Nanobody Recognition of HPr: Notes on a Strand-and-Helix Surface

The target was the phosphocarrier protein HPr from the Terrabacteria group, a small protein that relays phosphoryl groups during bacterial sugar uptake. The binder covered a surface made of two parts. One was strand: Met1, Arg2, Val3, Glu4 and Thr5, with His63 and Val65. The other was helix: Gln70, Leu73, Gln74, Gln77 and Asp81, spaced about one turn apart. Lys8 lay in a loop nearby. The surface was therefore mixed, with nonpolar patches at Met1, Val3 and Leu73, several glutamines, and charges at Arg2, Glu4, Lys8 and Asp81.

Target sequence: MRVETIIKHEIGLHARPAAMFVQSASKYQADICVTYNGKEANGKSLLSVLGLGITKNAPITIHAVGQDSQAALQELQALIDGNFGE

The binder was a nanobody, a single antibody domain that reached this surface mainly through its second and third binding loops, CDR2 and CDR3. Residues are numbered sequentially along each chain shown, not by an antibody scheme.

Starting binder: QVQLVESGGGLVQPGGSLRLSCAASGFTSDIKIMAWFRQAPGKEREGVSWLQIRSGIKTYVDSVKDRFTISRHNANNTVYLQMNMLKPEDTAIYYCAASRSKRLQFQPEGYDYWGQGTQVTVSS

In silico complex, binder last:
Amino acid sequence: MRVETIIKHEIGLHARPAAMFVQSASKYQADICVTYNGKEANGKSLLSVLGLGITKNAPITIHAVGQDSQAALQELQALIDGNFGE
Amino acid sequence: QVQLVESGGGLVQPGGSLRLSCAASGFTSDIKIMAWFRQAPGKEREGVSWLQIRSGIKTYVDSVKDRFTISRHNANNTVYLQMNMLKPEDTAIYYCAASRSKRLQFQPEGYDYWGQGTQVTVSS
């Protein structure tokens, strides 16, 4: 399953937002991949996610594959929609 | 109290395109998500694409990603499914669905309102 969304956080997907994303993704068995500007990262690796350079208003794709991919995407979508608790 | 009406189905050749429309009427203010599901002959109803109304988040199953696009026209409460590069395996009855809750958004059981469906047939 693939999700298309926009990161609206002022610092993008860096620092605490990135850490929260990775922590949430790591709870699930599903493989999780984040794509930005044609670059891909393991959504469970903080260094890989930070390496994408996702800024405010960036369009991203999240791809989840696995038996719990729906639950994973539901949590990650809620995290993004809630602006990482901020 | 919410009615959903699908349109735009039909017969197309492989590689062709169709645009499905889902017009929502009635008391639609509590709708949080709208989705397209499909049911092929002899198969269970499966999700295709989902649109969260407030956030604009779009979700696709892998079999249709890069070929199908879900979108919404704010002025007339209409959700669309643009279907490109159609394949015979896309043949199904396509259903529009709407829910007041996102808790079971990927499952048919989470949907309060359903349209009657529109047939899409992809055949040479």

In the starting model, binder Trp50 packed on Met1, and binder Phe106 covered Met1, Gln70, Leu73 and Gln74. Binder Arg54 and Lys102 formed salt bridges with Asp81. The backbones of binder Lys58 and Tyr60 paired with those of Glu4 and Arg2, while binder Asp62 hydrogen-bonded to His63 and to the backbone of Met1.

The structures and binding effects in these notes were all computed; none was measured. Each mutant was compared with the running best, which at first was the starting binder.

Mutant 1. When Arg54His/Ser55Asp was applied in CDR2, contact with the target was predicted to weaken greatly, so the running best stayed as it was. Arg54 had formed a salt bridge with Asp81, and Ser55 had lightly touched Lys8 and Asp81. The mutant's modelled placement was too uncertain to show what replaced these contacts. One likely factor was charge: histidine is mostly neutral at physiological pH, a poorer partner than arginine for acidic Asp81.

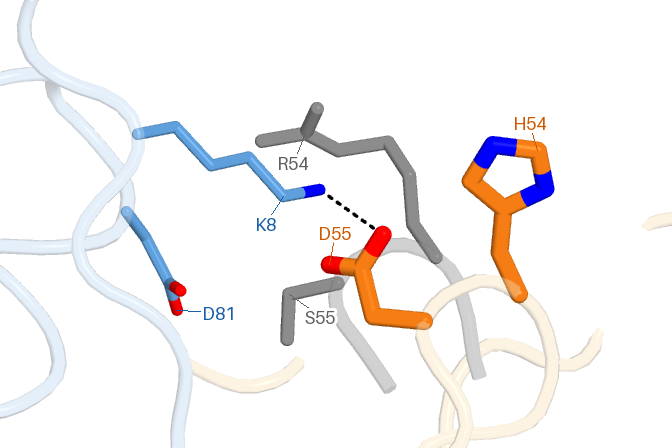
Close-up of Arg54His and Ser55Asp, with the old side chains in gray, the new ones in orange, and target residues Lys8 and Asp81 in blue. Throughout, dashed lines are the polar contacts of just the one model drawn; the text goes by what most predictions agree on, which may be fewer bonds.

Mutant 2. The binder was changed by Arg103Ser/Pro108Val in CDR3, and what followed for predicted binding was no clear net effect. The running best was kept. Arg103 had only grazed Gln74, and Ser103 did the same. Neither Pro108 nor Val108 held a steady contact with the target. With so little contact at stake, a small effect was unsurprising.

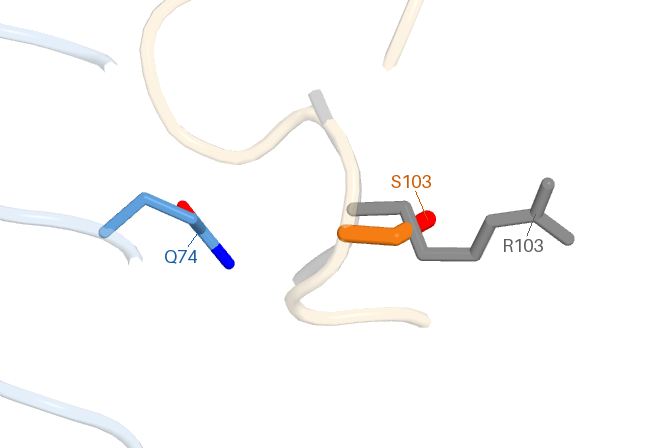
Close-up of Arg103Ser beside target residue Gln74.

Mutant 3. The Arg54Leu/Arg103Lys/Phe106Ile mutant was predicted to bind the target far less avidly than the running best, and it was set aside. Arg54 had paired with Asp81, Arg103 had grazed Gln74, and Phe106 had spread over Met1, Gln70, Leu73 and Gln74. No dependable pose emerged for the mutant. Leucine's lack of charge opposite Asp81 probably contributed, though the loss of the aromatic ring at 106 could have mattered as much.

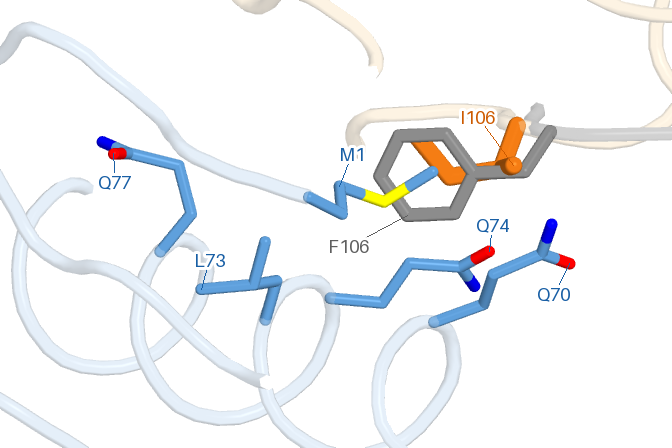
Close-up of Phe106Ile near target residues Met1, Gln70, Leu73, Gln74 and Gln77.

Mutant 4. Log entry for Arg103Ser/Leu104Gln/Phe106Glu, all in CDR3: binder likely much looser than the running best, which was retained. Arg103 and Leu104 had made only slight contact with Gln74, whereas Phe106 had packed broadly. The new contacts could not be read with confidence. A plausible reason was that glutamate put a charge where a nonpolar ring had rested on Met1 and Leu73.

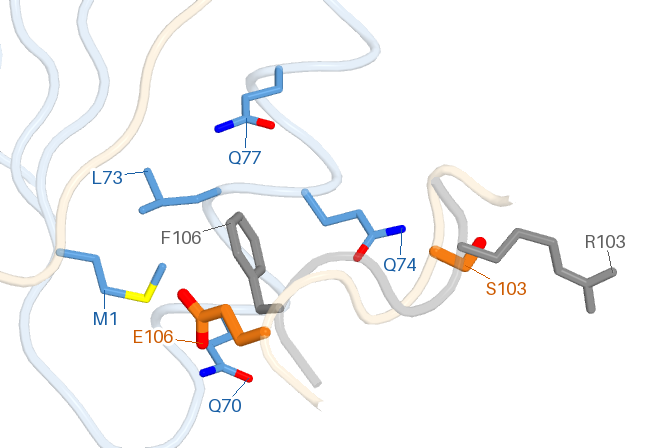
Close-up of Phe106Glu and Arg103Ser, laid onto the earlier pose, near target residues Met1, Gln70, Leu73, Gln74 and Gln77.

Mutant 5. In the presence of Gln52Arg/Phe106Ala, predicted binding to the target appeared strongly diminished, and the running best did not change. Gln52, in CDR2, had hydrogen-bonded to Gln77, while Phe106 had packed on the strand and helix together. The mutant gave no reliable pose. Alanine is nonpolar but small, so it probably left much of Phe106's surface unfilled. The arginine swap may also have played a part.

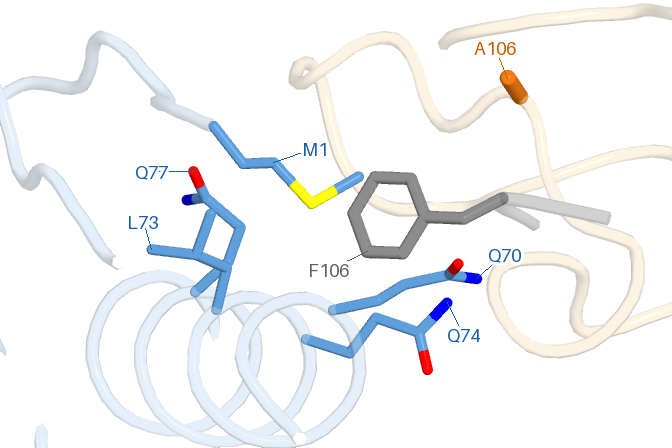
Close-up of Phe106Ala near target residues Met1, Gln70, Leu73, Gln74 and Gln77.

Mutant 6. Once Ile57Val/Leu104Phe/Phe106Arg was made, the predicted interaction with the target was severely undermined, and none of the three swaps was kept. Ile57, in CDR2, had packed on Gln77; Leu104 had touched Gln74 lightly; Phe106 had made its usual broad contact. The model did not settle on a clear arrangement. Arginine is long, but it is charged and has no aromatic ring, which may explain why it did not replace Phe106.

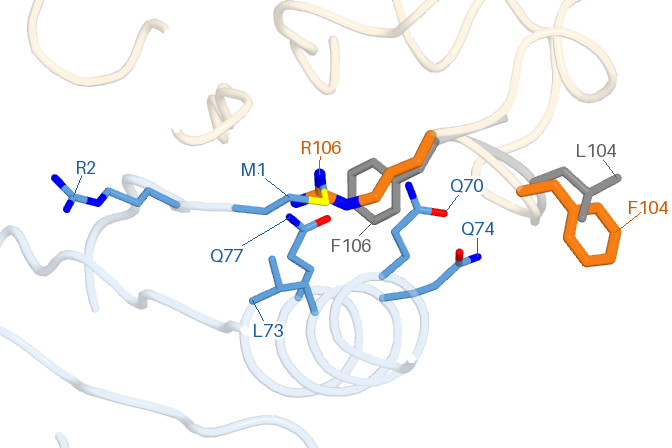
Close-up of Phe106Arg and Leu104Phe, laid onto the earlier pose, near target residues Met1, Arg2, Gln70, Leu73, Gln74 and Gln77.

Mutant 7. When Thr59Pro/Arg103Met was applied, contact with the target was predicted to weaken greatly, leaving the running best in place. Thr59, in CDR2, had packed on Val3 and hydrogen-bonded to Gln77; Arg103 had barely met Gln74. The mutant's own contacts remained unresolved. Proline has no hydroxyl group, so it could not replace threonine's side-chain hydrogen bonding, one possible cause of the loss.

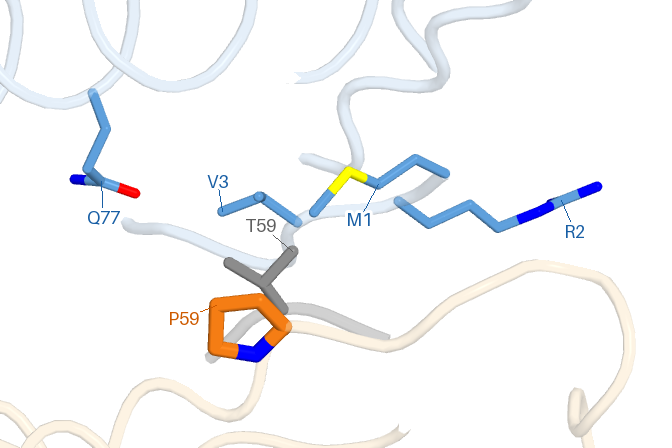
Close-up of Thr59Pro near target residues Met1, Arg2, Val3 and Gln77.

Mutant 8. The binder was changed by Asp30Ser/Ile57Ala, and what followed was a large predicted enhancement. Both swaps were carried forward into a new running best. Residue 30, in CDR1, had no steady target contact before or after. Ala57 still packed on Gln77, as Ile57 had, and Thr59 now also packed on Met1. However, the hydrogen bonds from binder Gln52, Thr59 and Gln105 to Gln77 were lost. These contacts did not explain so large a gain, and the two swaps were not separated.

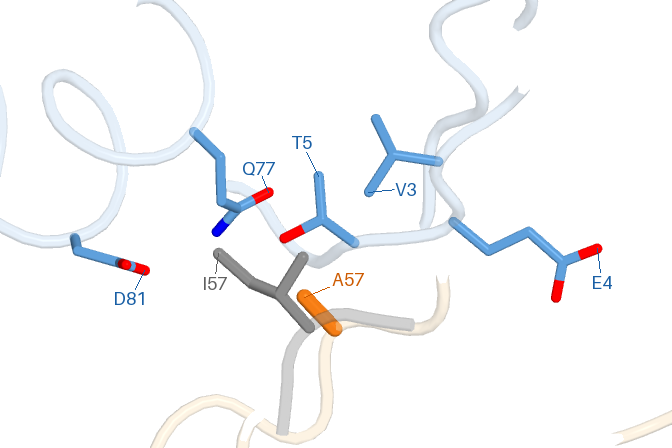
Close-up of Ile57Ala near target residues Val3, Glu4, Thr5, Gln77 and Asp81.

Mutant 9. The Gly56Ala/Thr59Gln/Arg103Asn mutant was predicted to bind the target far less avidly than the running best, so it was not adopted. Gly56, in CDR2, had only brushed Glu4. Thr59 had packed on Met1 and Val3, and the backbone of Arg103 had hydrogen-bonded to Gln74. The new pose was too doubtful to interpret. Glutamine's polar amide may have suited nonpolar Met1 and Val3 poorly, but the other swaps could have contributed.

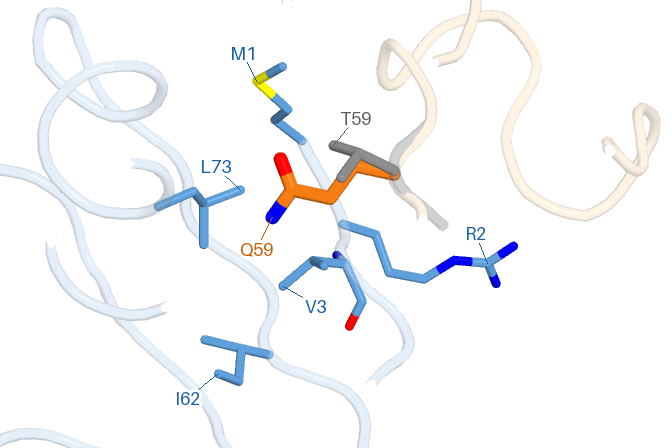
Close-up of Thr59Gln, laid onto the earlier pose, near target residues Met1, Arg2, Val3, Ile62 and Leu73.

Mutant 10. Log entry for Gly56Arg/Ala57Glu/Phe106Met: binder likely much looser than the running best, which again stood. Gly56 had skimmed Glu4, Ala57 had packed on Gln77, and Phe106 had covered Met1, Gln70, Leu73 and Gln74. Nothing firm could be said about the replacement contacts. Methionine is nonpolar and fairly large but not aromatic, so the missing ring may have counted. The two CDR2 swaps remained equally open suspects.

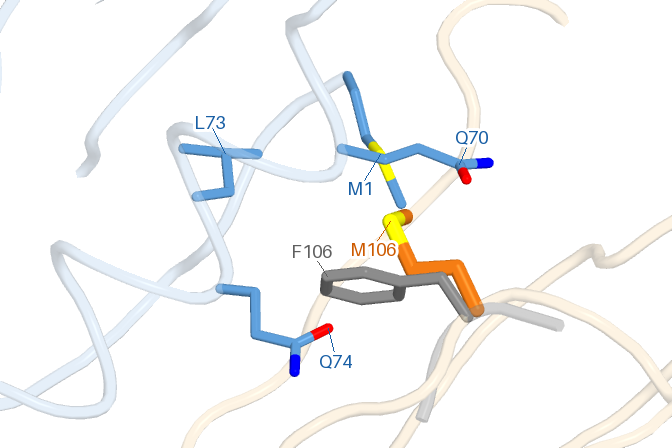
Close-up of Phe106Met, laid onto the earlier pose, near target residues Met1, Gln70, Leu73 and Gln74.

Mutant 11. In the presence of Gln52Asn/Ala57Ile/Gln107Asn, predicted binding to the target appeared strongly diminished, and the running best was retained. Gln52 had lightly touched Gln77 and Asp81, Ala57 had packed on Gln77, and Gln107, in CDR3, had no steady contact. The modelled interface was not clear enough to compare. Ala57Ile restored the bulkier starting residue, so extra size at 57 may have been unwelcome in this context.

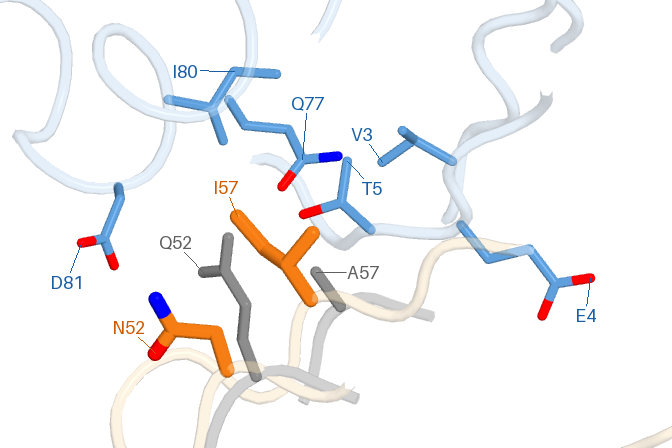
Close-up of Ala57Ile and Gln52Asn near target residues Val3, Glu4, Thr5, Gln77, Ile80 and Asp81.

Mutant 12. Once Gln52Asn/Thr59Phe was made, the predicted interaction with the target was plainly strengthened, and both swaps entered the running best. Asn52 still skimmed Asp81 but no longer touched Gln77. Thr59 had packed on Met1 and Val3; Phe59 packed on Val3, Leu73 and Gln77, linking strand to helix. Phenylalanine's larger nonpolar surface probably helped. Binder Tyr60 also gained packing on Glu4. In CDR3, Lys102 lost its salt bridge with Asp81, and the backbone hydrogen bonds to Gln74 from Lys102 and Arg103 gave way to one from Leu104.

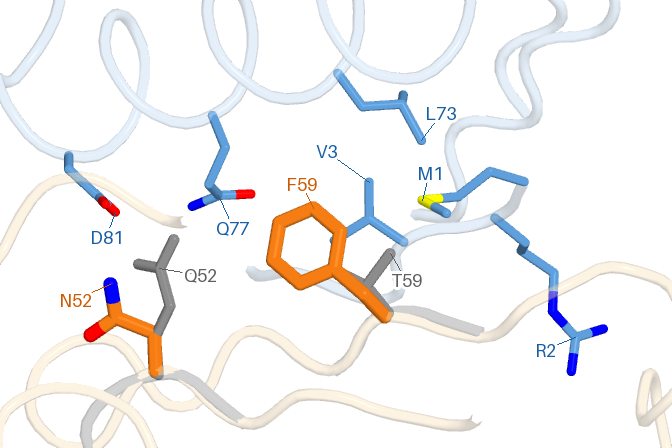
Close-up of Thr59Phe and Gln52Asn near target residues Met1, Arg2, Val3, Leu73, Gln77 and Asp81.

Mutant 13. When Phe59Trp/Leu104Met was applied, contact with the target was predicted to weaken greatly, and the running best stood. Phe59 had packed on Val3, Leu73 and Gln77, while Leu104 had used its backbone to hydrogen-bond to Gln74. The mutant's placement could not be trusted. Tryptophan is also aromatic but larger, so its size may have been the difficulty; the Leu104 swap was not tested apart from it.

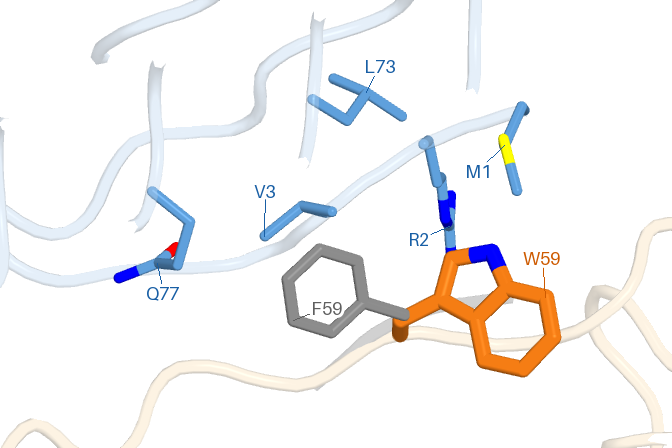
Close-up of Phe59Trp near target residues Met1, Arg2, Val3, Leu73 and Gln77.

Mutant 14. The binder was changed by Ser55Thr/Gly56Ile/Phe59Met, and what followed was a large predicted impairment, so all three swaps were dropped. Here the contacts were readable. Met59 kept Val3 and Gln77 but lost the packing on Leu73 that Phe59 had made, and Ala57 no longer packed on Gln77. Thr55 lost a light touch on Lys8, while Ile56 only brushed Glu4 and Ile6. Reduced nonpolar packing was the likeliest contributor.

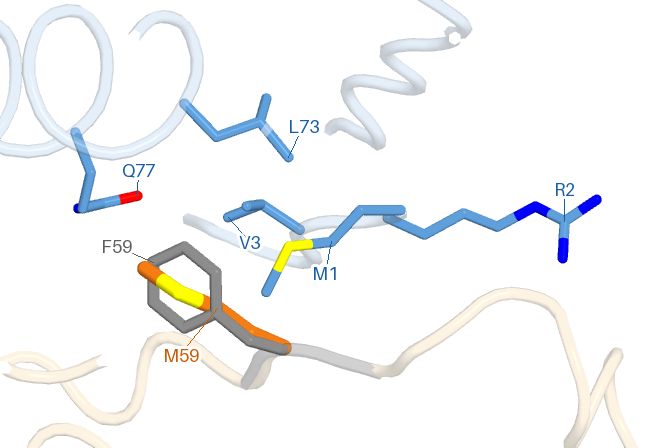
Close-up of Phe59Met near target residues Met1, Arg2, Val3, Leu73 and Gln77.

Mutant 15. The Lys58Thr/Phe59Pro mutant was predicted to bind the target far less avidly than the running best, which did not change. Lys58 had paired with Glu4 backbone to backbone, and Phe59 had packed on Val3, Leu73 and Gln77. No confident view of the altered interface was available. Proline is smaller than phenylalanine and not aromatic, so it probably covered these residues less well.

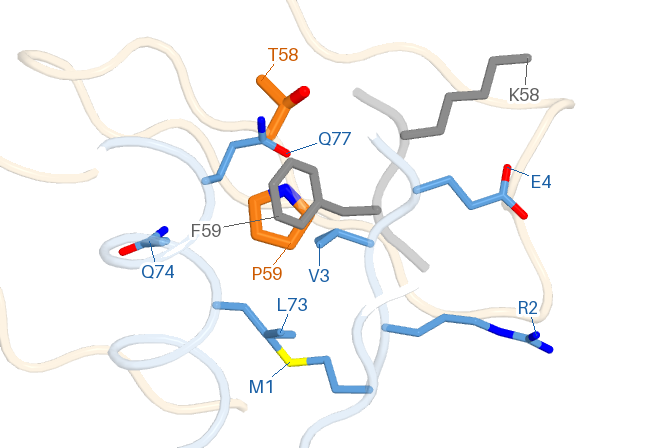
Close-up of Phe59Pro and Lys58Thr near target residues Met1, Arg2, Val3, Glu4, Leu73, Gln74 and Gln77.

Mutant 16. Log entry for Lys58Phe/Phe106Gln: binder likely much looser than the running best, which was kept. Lys58 had made its backbone pairing with Glu4, and Phe106 had packed on Met1, Gln70 and Gln74. The mutant's contacts stayed uncertain. Glutamine is polar and lacks a ring, so it was probably a weak substitute on Met1. The effect of Lys58Phe could not be isolated.

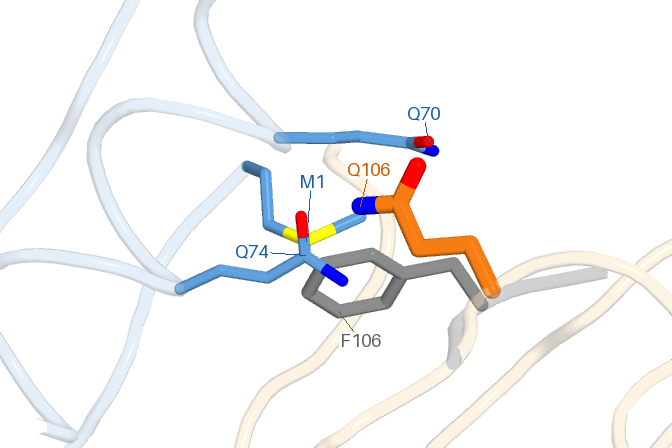
Close-up of Phe106Gln, laid onto the earlier pose, near target residues Met1, Gln70 and Gln74.

Mutant 17. In the presence of Ser55Gly/Arg103Lys/Gln107Glu, predicted binding to the target appeared plainly enhanced, and all three swaps joined the running best. Ser55 had lightly touched Lys8, Gln77 and Asp81; Gly55 touched only Lys8. Residue 103 had no steady contact as arginine or lysine, and residue 107 grazed Gln70 both before and after. These contacts did not account for the gain, and credit could not be divided among the swaps.

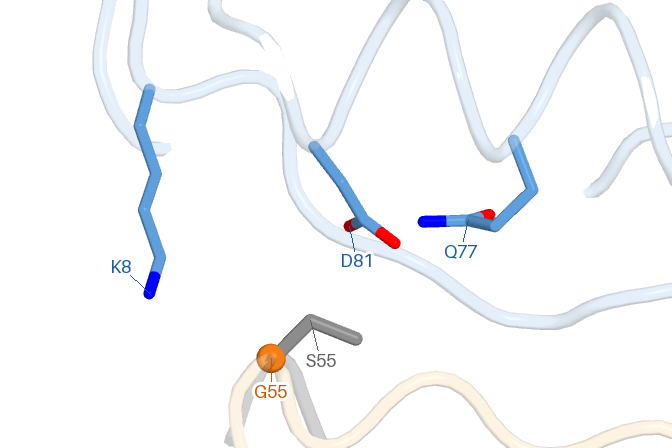
Close-up of Ser55Gly near target residues Lys8, Gln77 and Asp81.

Mutant 18. Once Phe59Thr/Ser99Thr was made, the predicted interaction with the target was plainly undermined, and the running best remained. Phe59 had packed on Val3, Leu73 and Gln77; Thr59 packed on Met1 and Val3 instead, losing the helix. Tyr60 also lost its packing on Glu4. Lys103 gained packing and a hydrogen bond at Gln74, evidently without making up the difference. Residue 99, in CDR3, had no steady contact either way. Threonine's smaller nonpolar surface was a probable cause.

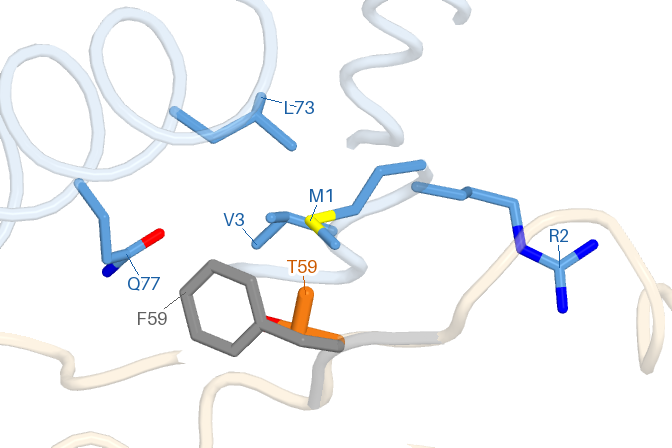
Close-up of Phe59Thr near target residues Met1, Arg2, Val3, Leu73 and Gln77.

Mutant 19. When Asn52Gly/Gly56Asp was applied, contact with the target was predicted to persist essentially unchanged, and the swaps were not carried forward. Asn52 had hydrogen-bonded to Asp81, a contact Gly52 could not keep. Gly56 had only grazed Glu4, whereas Asp56 formed a salt bridge with Lys8, its opposite in charge. Gln105 also gained packing on Gln74. The new contacts may have offset the lost one.

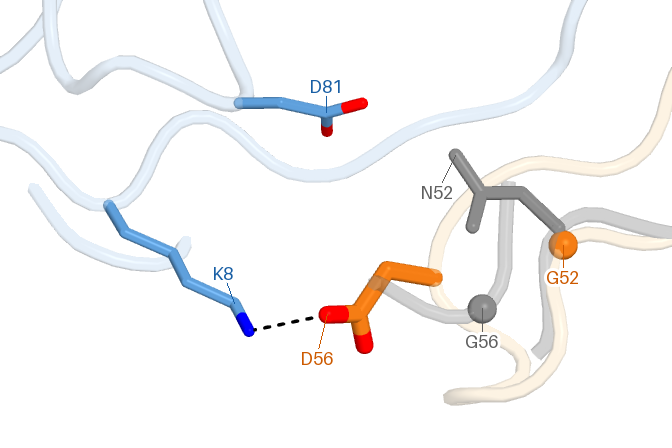
Close-up of Gly56Asp and Asn52Gly near target residues Lys8 and Asp81.

The overall best was therefore the mutant 17 design, predicted to bind far more strongly than the starting binder. It carried Asp30Ser, Gln52Asn, Ser55Gly, Ile57Ala, Thr59Phe, Arg103Lys and Gln107Glu.

Final binder: QVQLVESGGGLVQPGGSLRLSCAASGFTSSIKIMAWFRQAPGKEREGVSWLNIRGGAKFYVDSVKDRFTISRHNANNTVYLQMNMLKPEDTAIYYCAASRSKKLQFEPEGYDYWGQGTQVTVSS

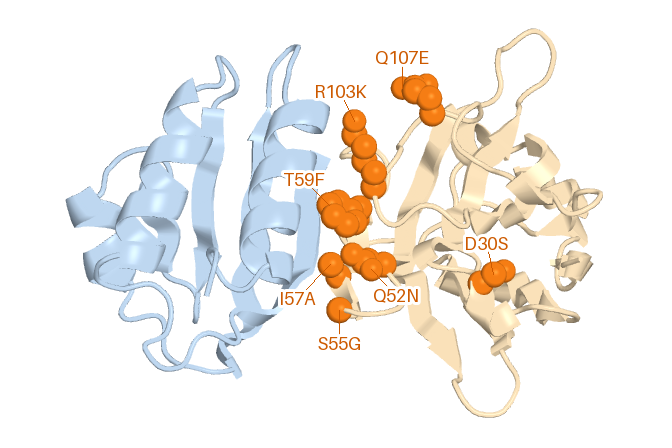
The whole final complex, with the target in pale blue, the binder in pale orange, and side chains that differ from the start as orange spheres.

What this target wants from a binder

The predictions favored an aromatic, nonpolar side chain at two binder positions. At 106, phenylalanine packed on Met1, Gln70 and Gln74. Isoleucine, methionine, alanine, glutamine, glutamate and arginine all appeared in much weaker mutants, though always beside other swaps. At 59, phenylalanine joined Val3 to Leu73 and Gln77. Threonine, methionine, proline and even tryptophan fared worse against it, again in combinations, so the preference seemed to be for a ring of moderate size.

Position 57 appeared to favor small alanine against Gln77; valine, glutamate and a return to isoleucine all came in weaker mutants. Near Asp81, asparagine at 52 served well, but glycine was tolerated alongside Gly56Asp. Arg54 looked worth keeping at first, since both mutants that changed it failed, yet its salt bridge was absent from the final contacts. Glycine at 55 came with a gain, while aspartate and threonine there came with losses. At 56, glycine was a safe choice and aspartate could reach Lys8; alanine, arginine and isoleucine accompanied losses. Position 103 tolerated several residues and seemed to matter little by itself.

Trp50 on Met1, Tyr60 on Glu4, and Asp62 with Arg2, His63 and the Met1 backbone were never varied. They are reasonable to keep, but their importance was not tested. The same caution applies to the backbone pairing at Lys58, whose two swaps each came with a change to a key phenylalanine.

In short, the predictions favored nonpolar rings bridging strand and helix, a small residue facing Gln77, and polar or suitably charged groups toward the rim. They disfavored polar, charged or undersized replacements for the two phenylalanines.